Engineer: The target is UDP-N-acetylenolpyruvoylglucosamine reductase from Oceanobacillus, possibly just one domain of it.

Target sequence: MKISSDILTPRDGNLKRPSQTNNASFQNLVQTQSEQLKTQEFTQMVKQITEQGDKLSRYRSFRELVKFKRMVKGFLEKATSEGYLLEKKQSFGMQGSRQLSTVKIIDEKIAKLAEDLMDEEKKTIDILGLIGEIKGLLVNIYT

Starting minibinder: GLDEIERALLKLALTADSPEDVIAGAPDLAREFREISKEEGLSPEEVAELEEEVIRALREIFGAFNPENPELKARLNRAIRQFRRAVKNS

In silico complex, binder last:
Amino acid sequence: MKISSDILTPRDGNLKRPSQTNNASFQNLVQTQSEQLKTQEFTQMVKQITEQGDKLSRYRSFRELVKFKRMVKGFLEKATSEGYLLEKKQSFGMQGSRQLSTVKIIDEKIAKLAEDLMDEEKKTIDILGLIGEIKGLLVNIYT
Amino acid sequence: GLDEIERALLKLALTADSPEDVIAGAPDLAREFREISKEEGLSPEEVAELEEEVIRALREIFGAFNPENPELKARLNRAIRQFRRAVKNS
Repeated sequence: MKISSDILTPRDGNLKRPSQTNNASFQNLVQTQSEQLKTQEFTQMVKQITEQGDKLSRYRSFRELVKFKRMVKGFLEKATSEGYLLEKKQSFGMQGSRQLSTVKIIDEKIAKLAEDLMDEEKKTIDILGLIGEIKGLLVNIYT
Repeated sequence: GLDEIERALLKLALTADSPEDVIAGAPDLAREFREISKEEGLSPEEVAELEEEVIRALREIFGAFNPENPELKARLNRAIRQFRRAVKNS
């Protein structure tokens, strides 16, 4: 069986022959690895957002709110740059409108979260619930 | 009402993308604070107490950006002095 040495010893057709099948497998492998790395990055961002959300629900301060909002905004900016949100070019209008609506809904929930943080009638469980809704929307963007 | 001041702080916290944005928002906040304090008829002690709460919130919002440039801290301090001056001149 000709294994790794065929890759290192160029011969007529042998080096080119694996290209038809191996090139397709190689391109699929590279794309799969790239998609796995992106998914891991987004998952790490959601983990950090969750940890910040826990701090926000506990301390209920302007400082923690700003940090939480910036993390969510950074997630959305990265999701846009990686093609998970709103690609104005070649985007199907109905699809692009739905992704724009998701970002708007997240922004509205962050604004409501800010209002609830200042409301003495809202308990920690209410704050965590709204954070959970935001987290779910973020996860749905890349999964 | 006094909740308008909290809403102005929330708006600043949600819309600021940089420590510079926080500094730039201080004059509008001072204007709203002065107008609301007059409309509510606050005593000097009430104005002083609320002023310190607003300044503390402004510093918290600014500090959340972890600004490392000392010039930005100096600019914030100048904006706060102008805030205090505007409140006293009402």

Analyst: Every structure and binding effect here comes from computation, with nothing measured.

Engineer: What happens with valine in place of Leu9, in the binder's first helix?

Analyst: That design is a poorer predicted binder. Both side chains rest against the target's Phe62, but the shorter valine probably covers the ring less well. Leu9 stays.

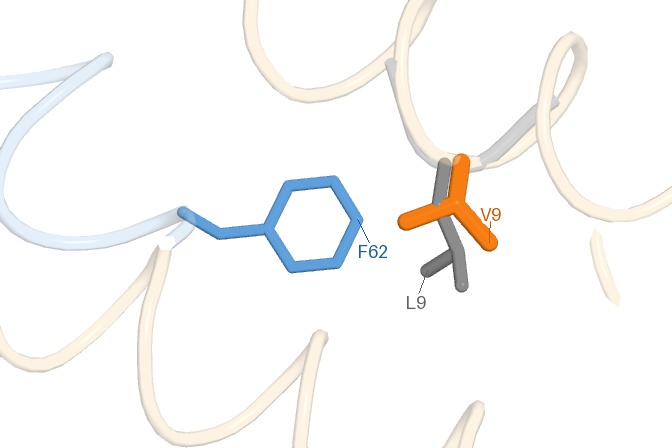
Valine in place of Leu9 near the target's Phe62, with the old side chain gray, the new one orange and target residues blue. The close-ups each come from a single predicted structure, whose polar contacts are dashed; some don't hold up in repeat predictions, and the text doesn't count them.

Engineer: And glutamate in place of Asn66, in the loop after helix 3?

Analyst: It makes a better predicted binder and becomes the template. Asn66 has no stable partner, whereas glutamate forms a salt bridge with the target's Lys67. Hydrogen bonds also appear from the binder's Ala13 backbone to the target's Lys69, and from its Glu60 to the backbone of the target's Phe62.

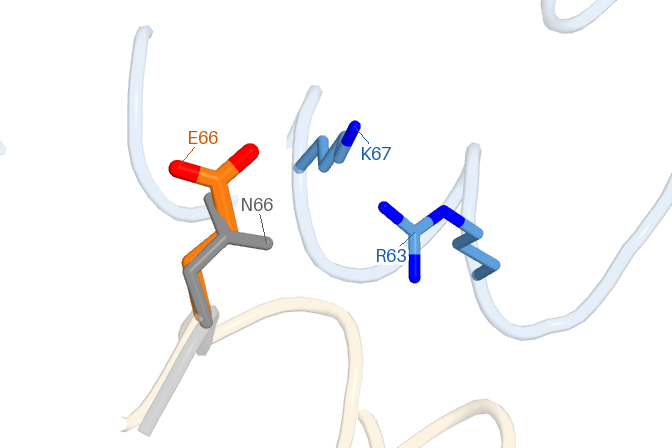
Glutamate in place of Asn66, with the target's Arg63 and Lys67.

Engineer: What about tyrosine in place of Leu14, in helix 1?

Analyst: Predicted binding is far poorer. Leucine nestles against the target's Leu65, Ala111 and Ala114. Tyrosine keeps only Ala111 and adds a backbone hydrogen bond to Lys69. Nearby polar contacts rearrange, and the binder's Ile61 loses the target's Val66, suggesting that the bulky ring shifts the fit.

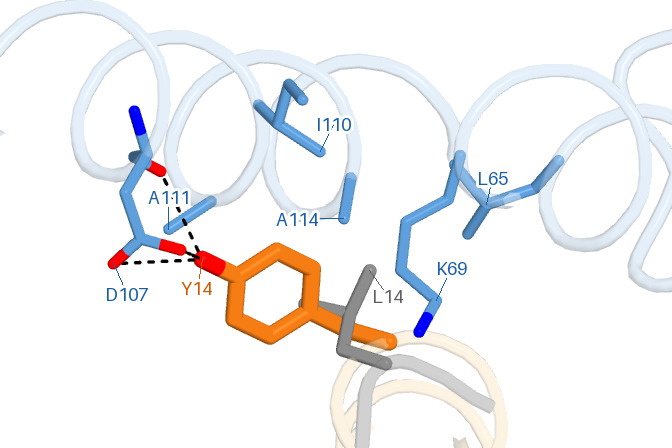
Tyrosine in place of Leu14, among the target's Leu65, Lys69, Ala111 and Ala114.

Engineer: How does leucine in place of Glu60, in helix 3, fare?

Analyst: It is a much poorer predicted binder, with no reliable docked arrangement. Glu60 accepts a hydrogen bond from the backbone of the target's Phe62, which leucine's side chain cannot do. That may contribute, but the new contacts are unknown.

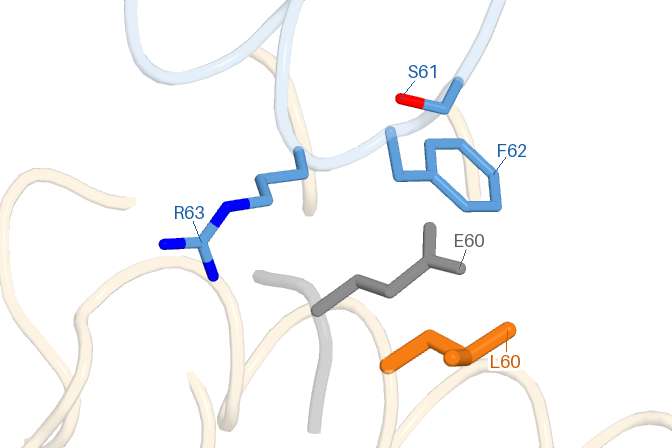
Leucine in place of Glu60, beside the target's Ser61, Phe62 and Arg63.

Engineer: Suppose helix 3 has glycine in place of Ala57?

Analyst: The result is a far poorer predicted binder. Alanine's methyl lies against the target's Phe62, which glycine only grazes. The binder's Leu14 also loses the target's Leu65, and its Gly63 loses a backbone hydrogen bond to the target's Arg63. Lost packing and a floppier helix could both matter.

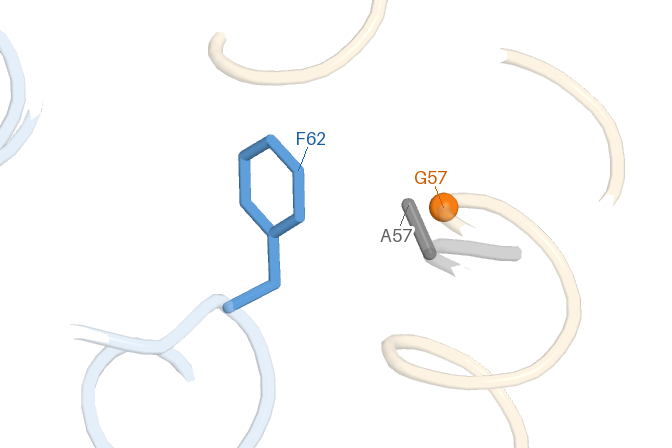
Glycine in place of Ala57, with the target's Phe62.

Engineer: What does aspartate in place of Glu6 do, in helix 1?

Analyst: It gives a poorer predicted binder. Glu6 just brushes the target's Met118, and the shorter aspartate holds no contact. So faint a touch explains little, though aspartate is also generally less suited to helices.

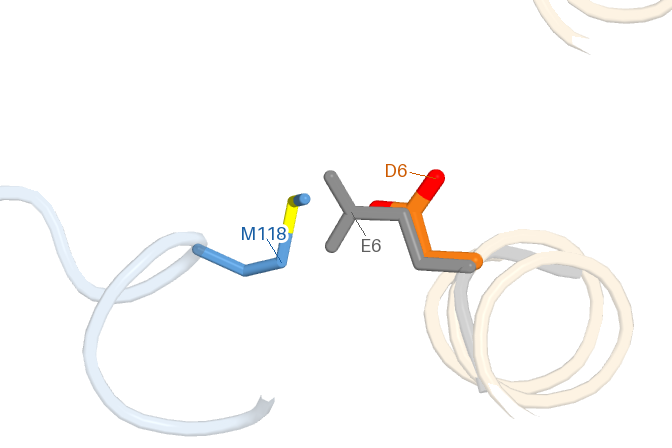
Aspartate in place of Glu6, with the target's Met118.

Engineer: And serine in place of the template's Glu66?

Analyst: Predicted binding is about the same, so the template keeps glutamate. The salt bridge to the target's Lys67 disappears, along with the hydrogen bonds gained by the binder's Ala13 and Glu60. Those contacts therefore seem dispensable here, and don't by themselves explain glutamate's advantage over asparagine.

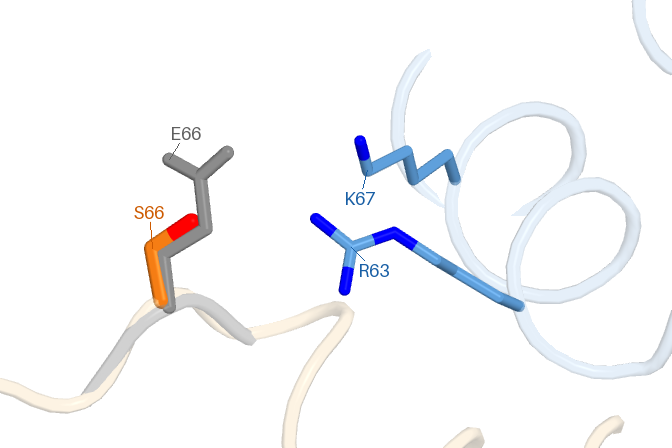
Serine in place of Glu66, with the target's Arg63 and Lys67.

Engineer: What about asparagine in place of Asp17, in the loop after helix 1?

Analyst: This one is a much poorer predicted binder. Aspartate pairs with the target's Lys73, while asparagine merely skims Lys69. The two side chains are similar in size, so the negative charge is probably what counts beside these lysines.

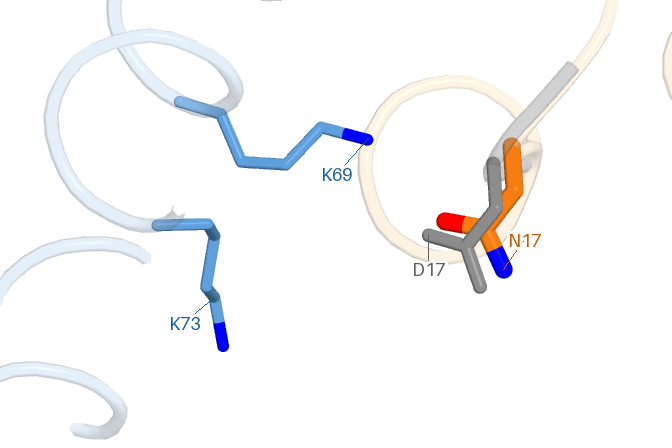
Asparagine in place of Asp17, near the target's Lys69 and Lys73.

Engineer: How about glutamate in place of Ala64, near the end of helix 3?

Analyst: Predicted binding becomes far poorer, and the binder has no dependable placement. Alanine sits against the target's Arg63 and Val66, with its backbone hydrogen-bonded to Arg70. Those arginines might seem to invite an acid, but there may be no room for one.

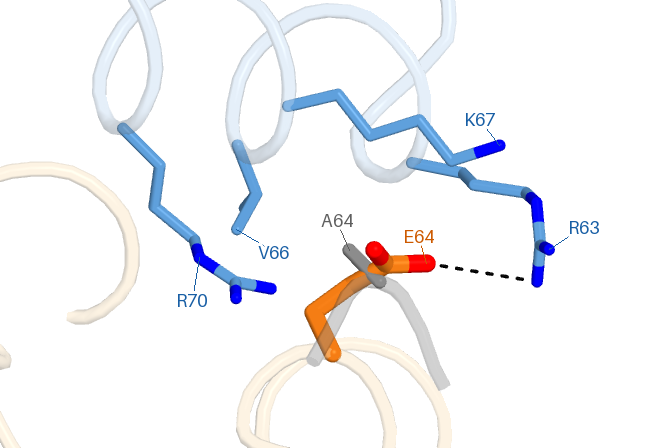
Glutamate in place of Ala64, with the target's Arg63, Val66, Lys67 and Arg70.

Engineer: And phenylalanine in place of the loop residue Ala16?

Analyst: We get a far poorer predicted binder, whose docking is uncertain. Ala16 bonds to the target's Lys69 through its backbone, so a large ring might disturb the loop that presents it.

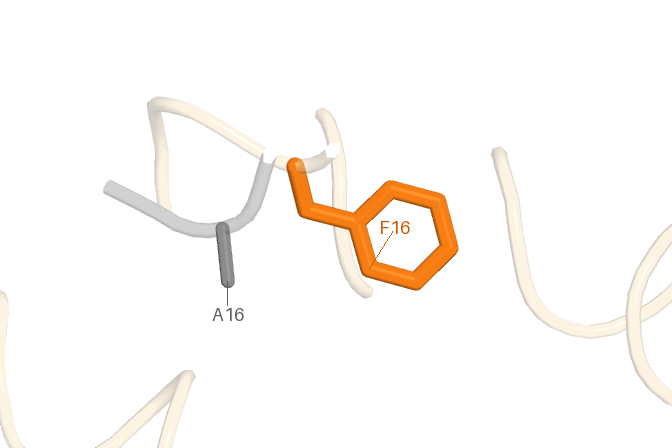
Phenylalanine in place of Ala16, with no target residue near enough to draw.

Engineer: What happens with isoleucine in place of Ala64?

Analyst: It too is a much poorer predicted binder, without a trustworthy complex. Isoleucine could in principle suit the target's nonpolar Val66, but its branched bulk probably won't fit where alanine's methyl does.

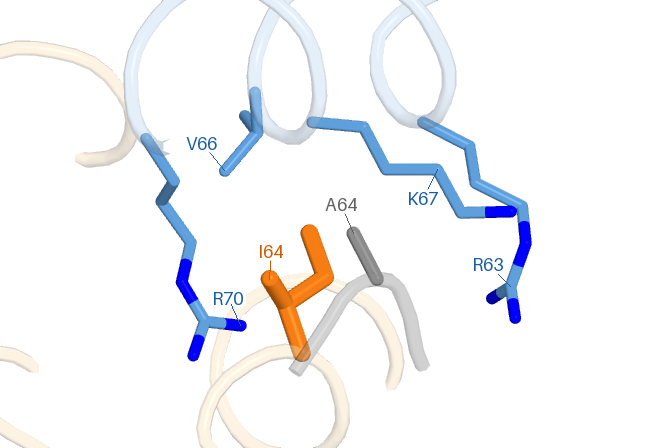
Isoleucine in place of Ala64, with the target's Arg63, Val66, Lys67 and Arg70.

Engineer: And glutamine in place of Ala64?

Analyst: Again the design is a far poorer predicted binder, with no clear binding position. Charged, nonpolar and neutral polar replacements all fare alike, which points to size as the problem beside the target's Arg63 and Val66.

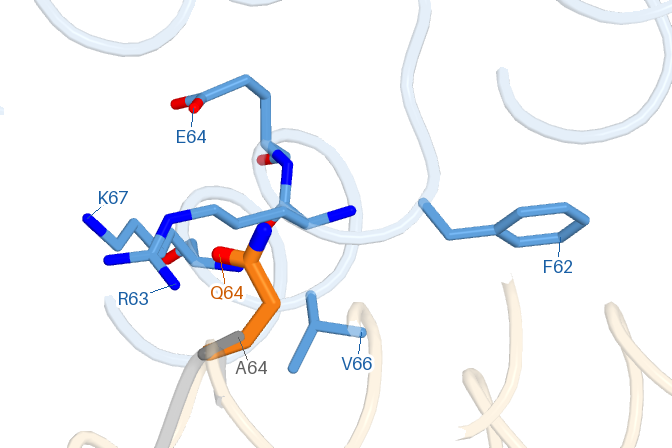
Glutamine in place of Ala64, overlaid on the template's pose, near the target's Phe62, Arg63, Val66 and Lys67.

Engineer: What does methionine in place of Leu14 do?

Analyst: It yields a poorer predicted binder. Methionine keeps the target's Leu65 and Ala114, loses Ala111, and reaches Ile110 and Lys69, with a backbone hydrogen bond to that lysine. The binder's Glu60 and Gly63 lose their hydrogen bonds. Leucine's compact shape seems to suit this patch better than a longer reach.

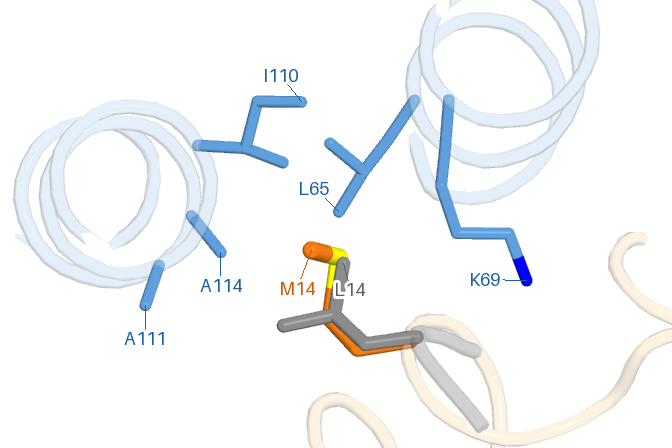
Methionine in place of Leu14, among the target's Leu65, Lys69, Ile110, Ala111 and Ala114.

Engineer: How does glutamine in place of Ala16 fare?

Analyst: Predicted binding is much poorer, and no convincing complex emerges to show whether the backbone bond to the target's Lys69 survives. Together with phenylalanine, this suggests the loop needs a small residue here.

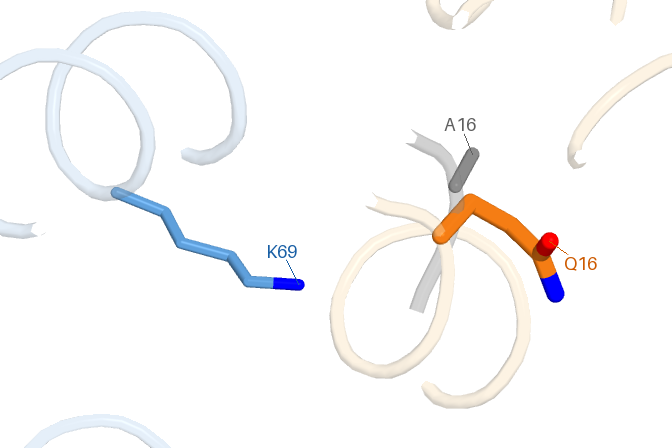
Glutamine in place of Ala16, with the target's Lys69.

Engineer: What about methionine in place of Phe65, at the end of helix 3?

Analyst: That makes a far poorer predicted binder. The ring spans the target's Val66 and Arg70, while methionine holds only Val66. The binder's Glu60, Gly63 and Ala64 all lose hydrogen bonds, so the ring may steady this whole stretch.

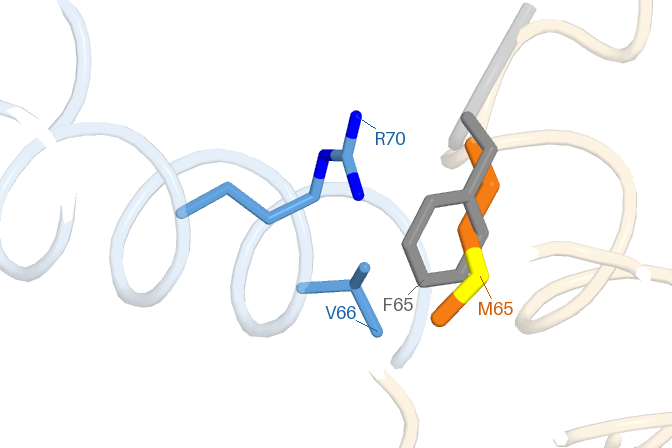
Methionine in place of Phe65, with the target's Val66 and Arg70.

Engineer: And arginine in place of Gln82, in helix 4?

Analyst: This is a better predicted binder, and the template now carries Arg82 alongside Glu66. Neither glutamine nor arginine makes lasting contact with the target, so the interface offers no explanation. An effect on the binder's own fold is possible.

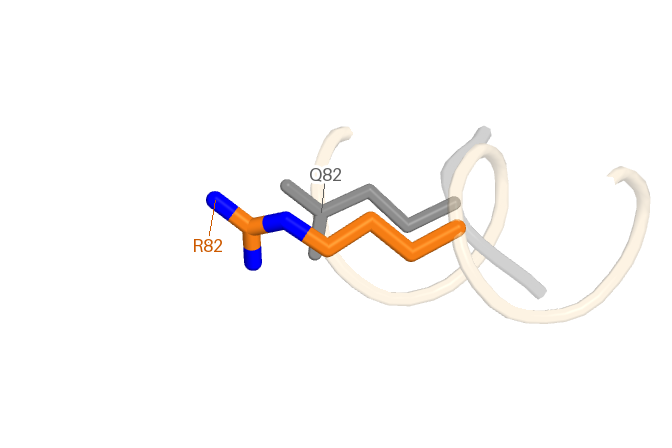
Arginine in place of Gln82, with no target residue near enough to draw.

Engineer: What happens with glycine in place of Ala64?

Analyst: The design is a better predicted binder, and the mutation joins the template. Glycine gives up alanine's packing against the target's Arg63 and Val66 but keeps the backbone bond to Arg70. The binder's Glu60 now leans on the target's Arg63, Glu66 rests along Lys67, and Phe65 adds a backbone bond to Arg70, although Leu14 loses the target's Leu65. Removing the methyl plausibly lets the helix end settle closer, consistent with the trouble larger residues have here.

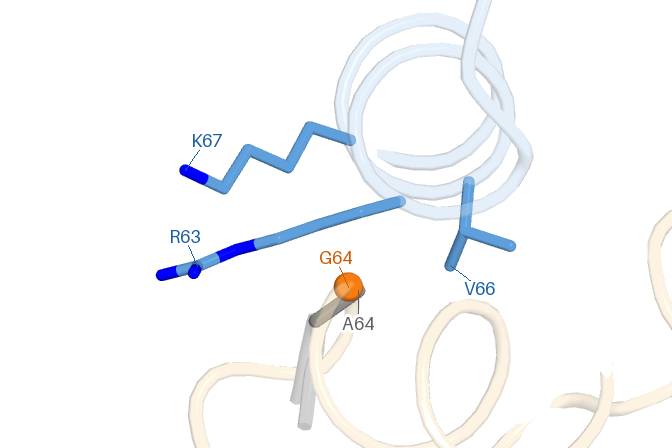
Glycine in place of Ala64, with the target's Arg63, Val66 and Lys67.

Engineer: And leucine in place of Phe65?

Analyst: It is a much poorer predicted binder. Leucine retains the packing against the target's Val66 and Arg70 and the backbone bond to Arg70. The binder's Glu66 loses its salt bridge, but the serine design tolerates that, so contacts explain little. Taken with methionine, this suggests a preference for a broad, flat ring.

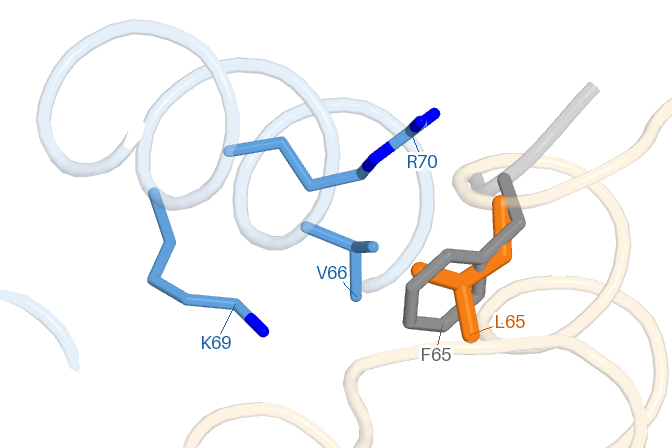
Leucine in place of Phe65, with the target's Val66, Lys69 and Arg70.

Engineer: Which design comes out best overall?

Analyst: The one combining Gly64, Glu66 and Arg82. It is a far better predicted binder than the start, with a confidently modelled interface.

Final sequence: GLDEIERALLKLALTADSPEDVIAGAPDLAREFREISKEEGLSPEEVAELEEEVIRALREIFGGFEPENPELKARLNRAIRRFRRAVKNS

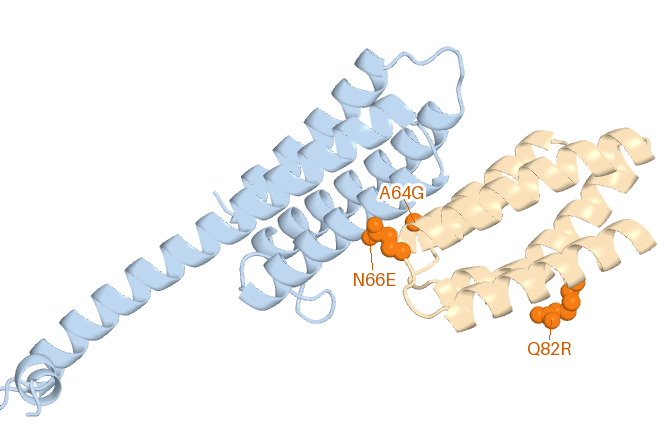
The whole final complex, with the target pale blue, the binder pale orange and side chains that differ from the start as orange spheres.

Engineer: So what does this target want from a binder?

Analyst: The predictions favor close nonpolar packing around the target's Phe62, supplied by the binder's Leu9, Leu10, Ala57 and Ile61. Leu10 also meets the target's Ala114 and Met118, though neither it nor Ile61 is varied here. They favor leucine at binder position 14, against the target's Ala111 and Ala114, and phenylalanine at 65, across Val66 and Arg70.

Around that core, they favor acidic side chains at binder position 17, facing the target's Lys73, and at 60, by the backbone of Phe62. Small residues do best where the binder's backbone bonds to the target: alanine at 16 for Lys69, and glycine at 64 for Arg70. Glutamate or serine serves at 66, while glutamate at 6 and arginine at 82 are preferred for less clear reasons.

The predicted liabilities are bulk at 16 or 64, longer side chains at 14, trimming 9 or 57, removing the charge at 17 or 60, and giving up the ring at 65.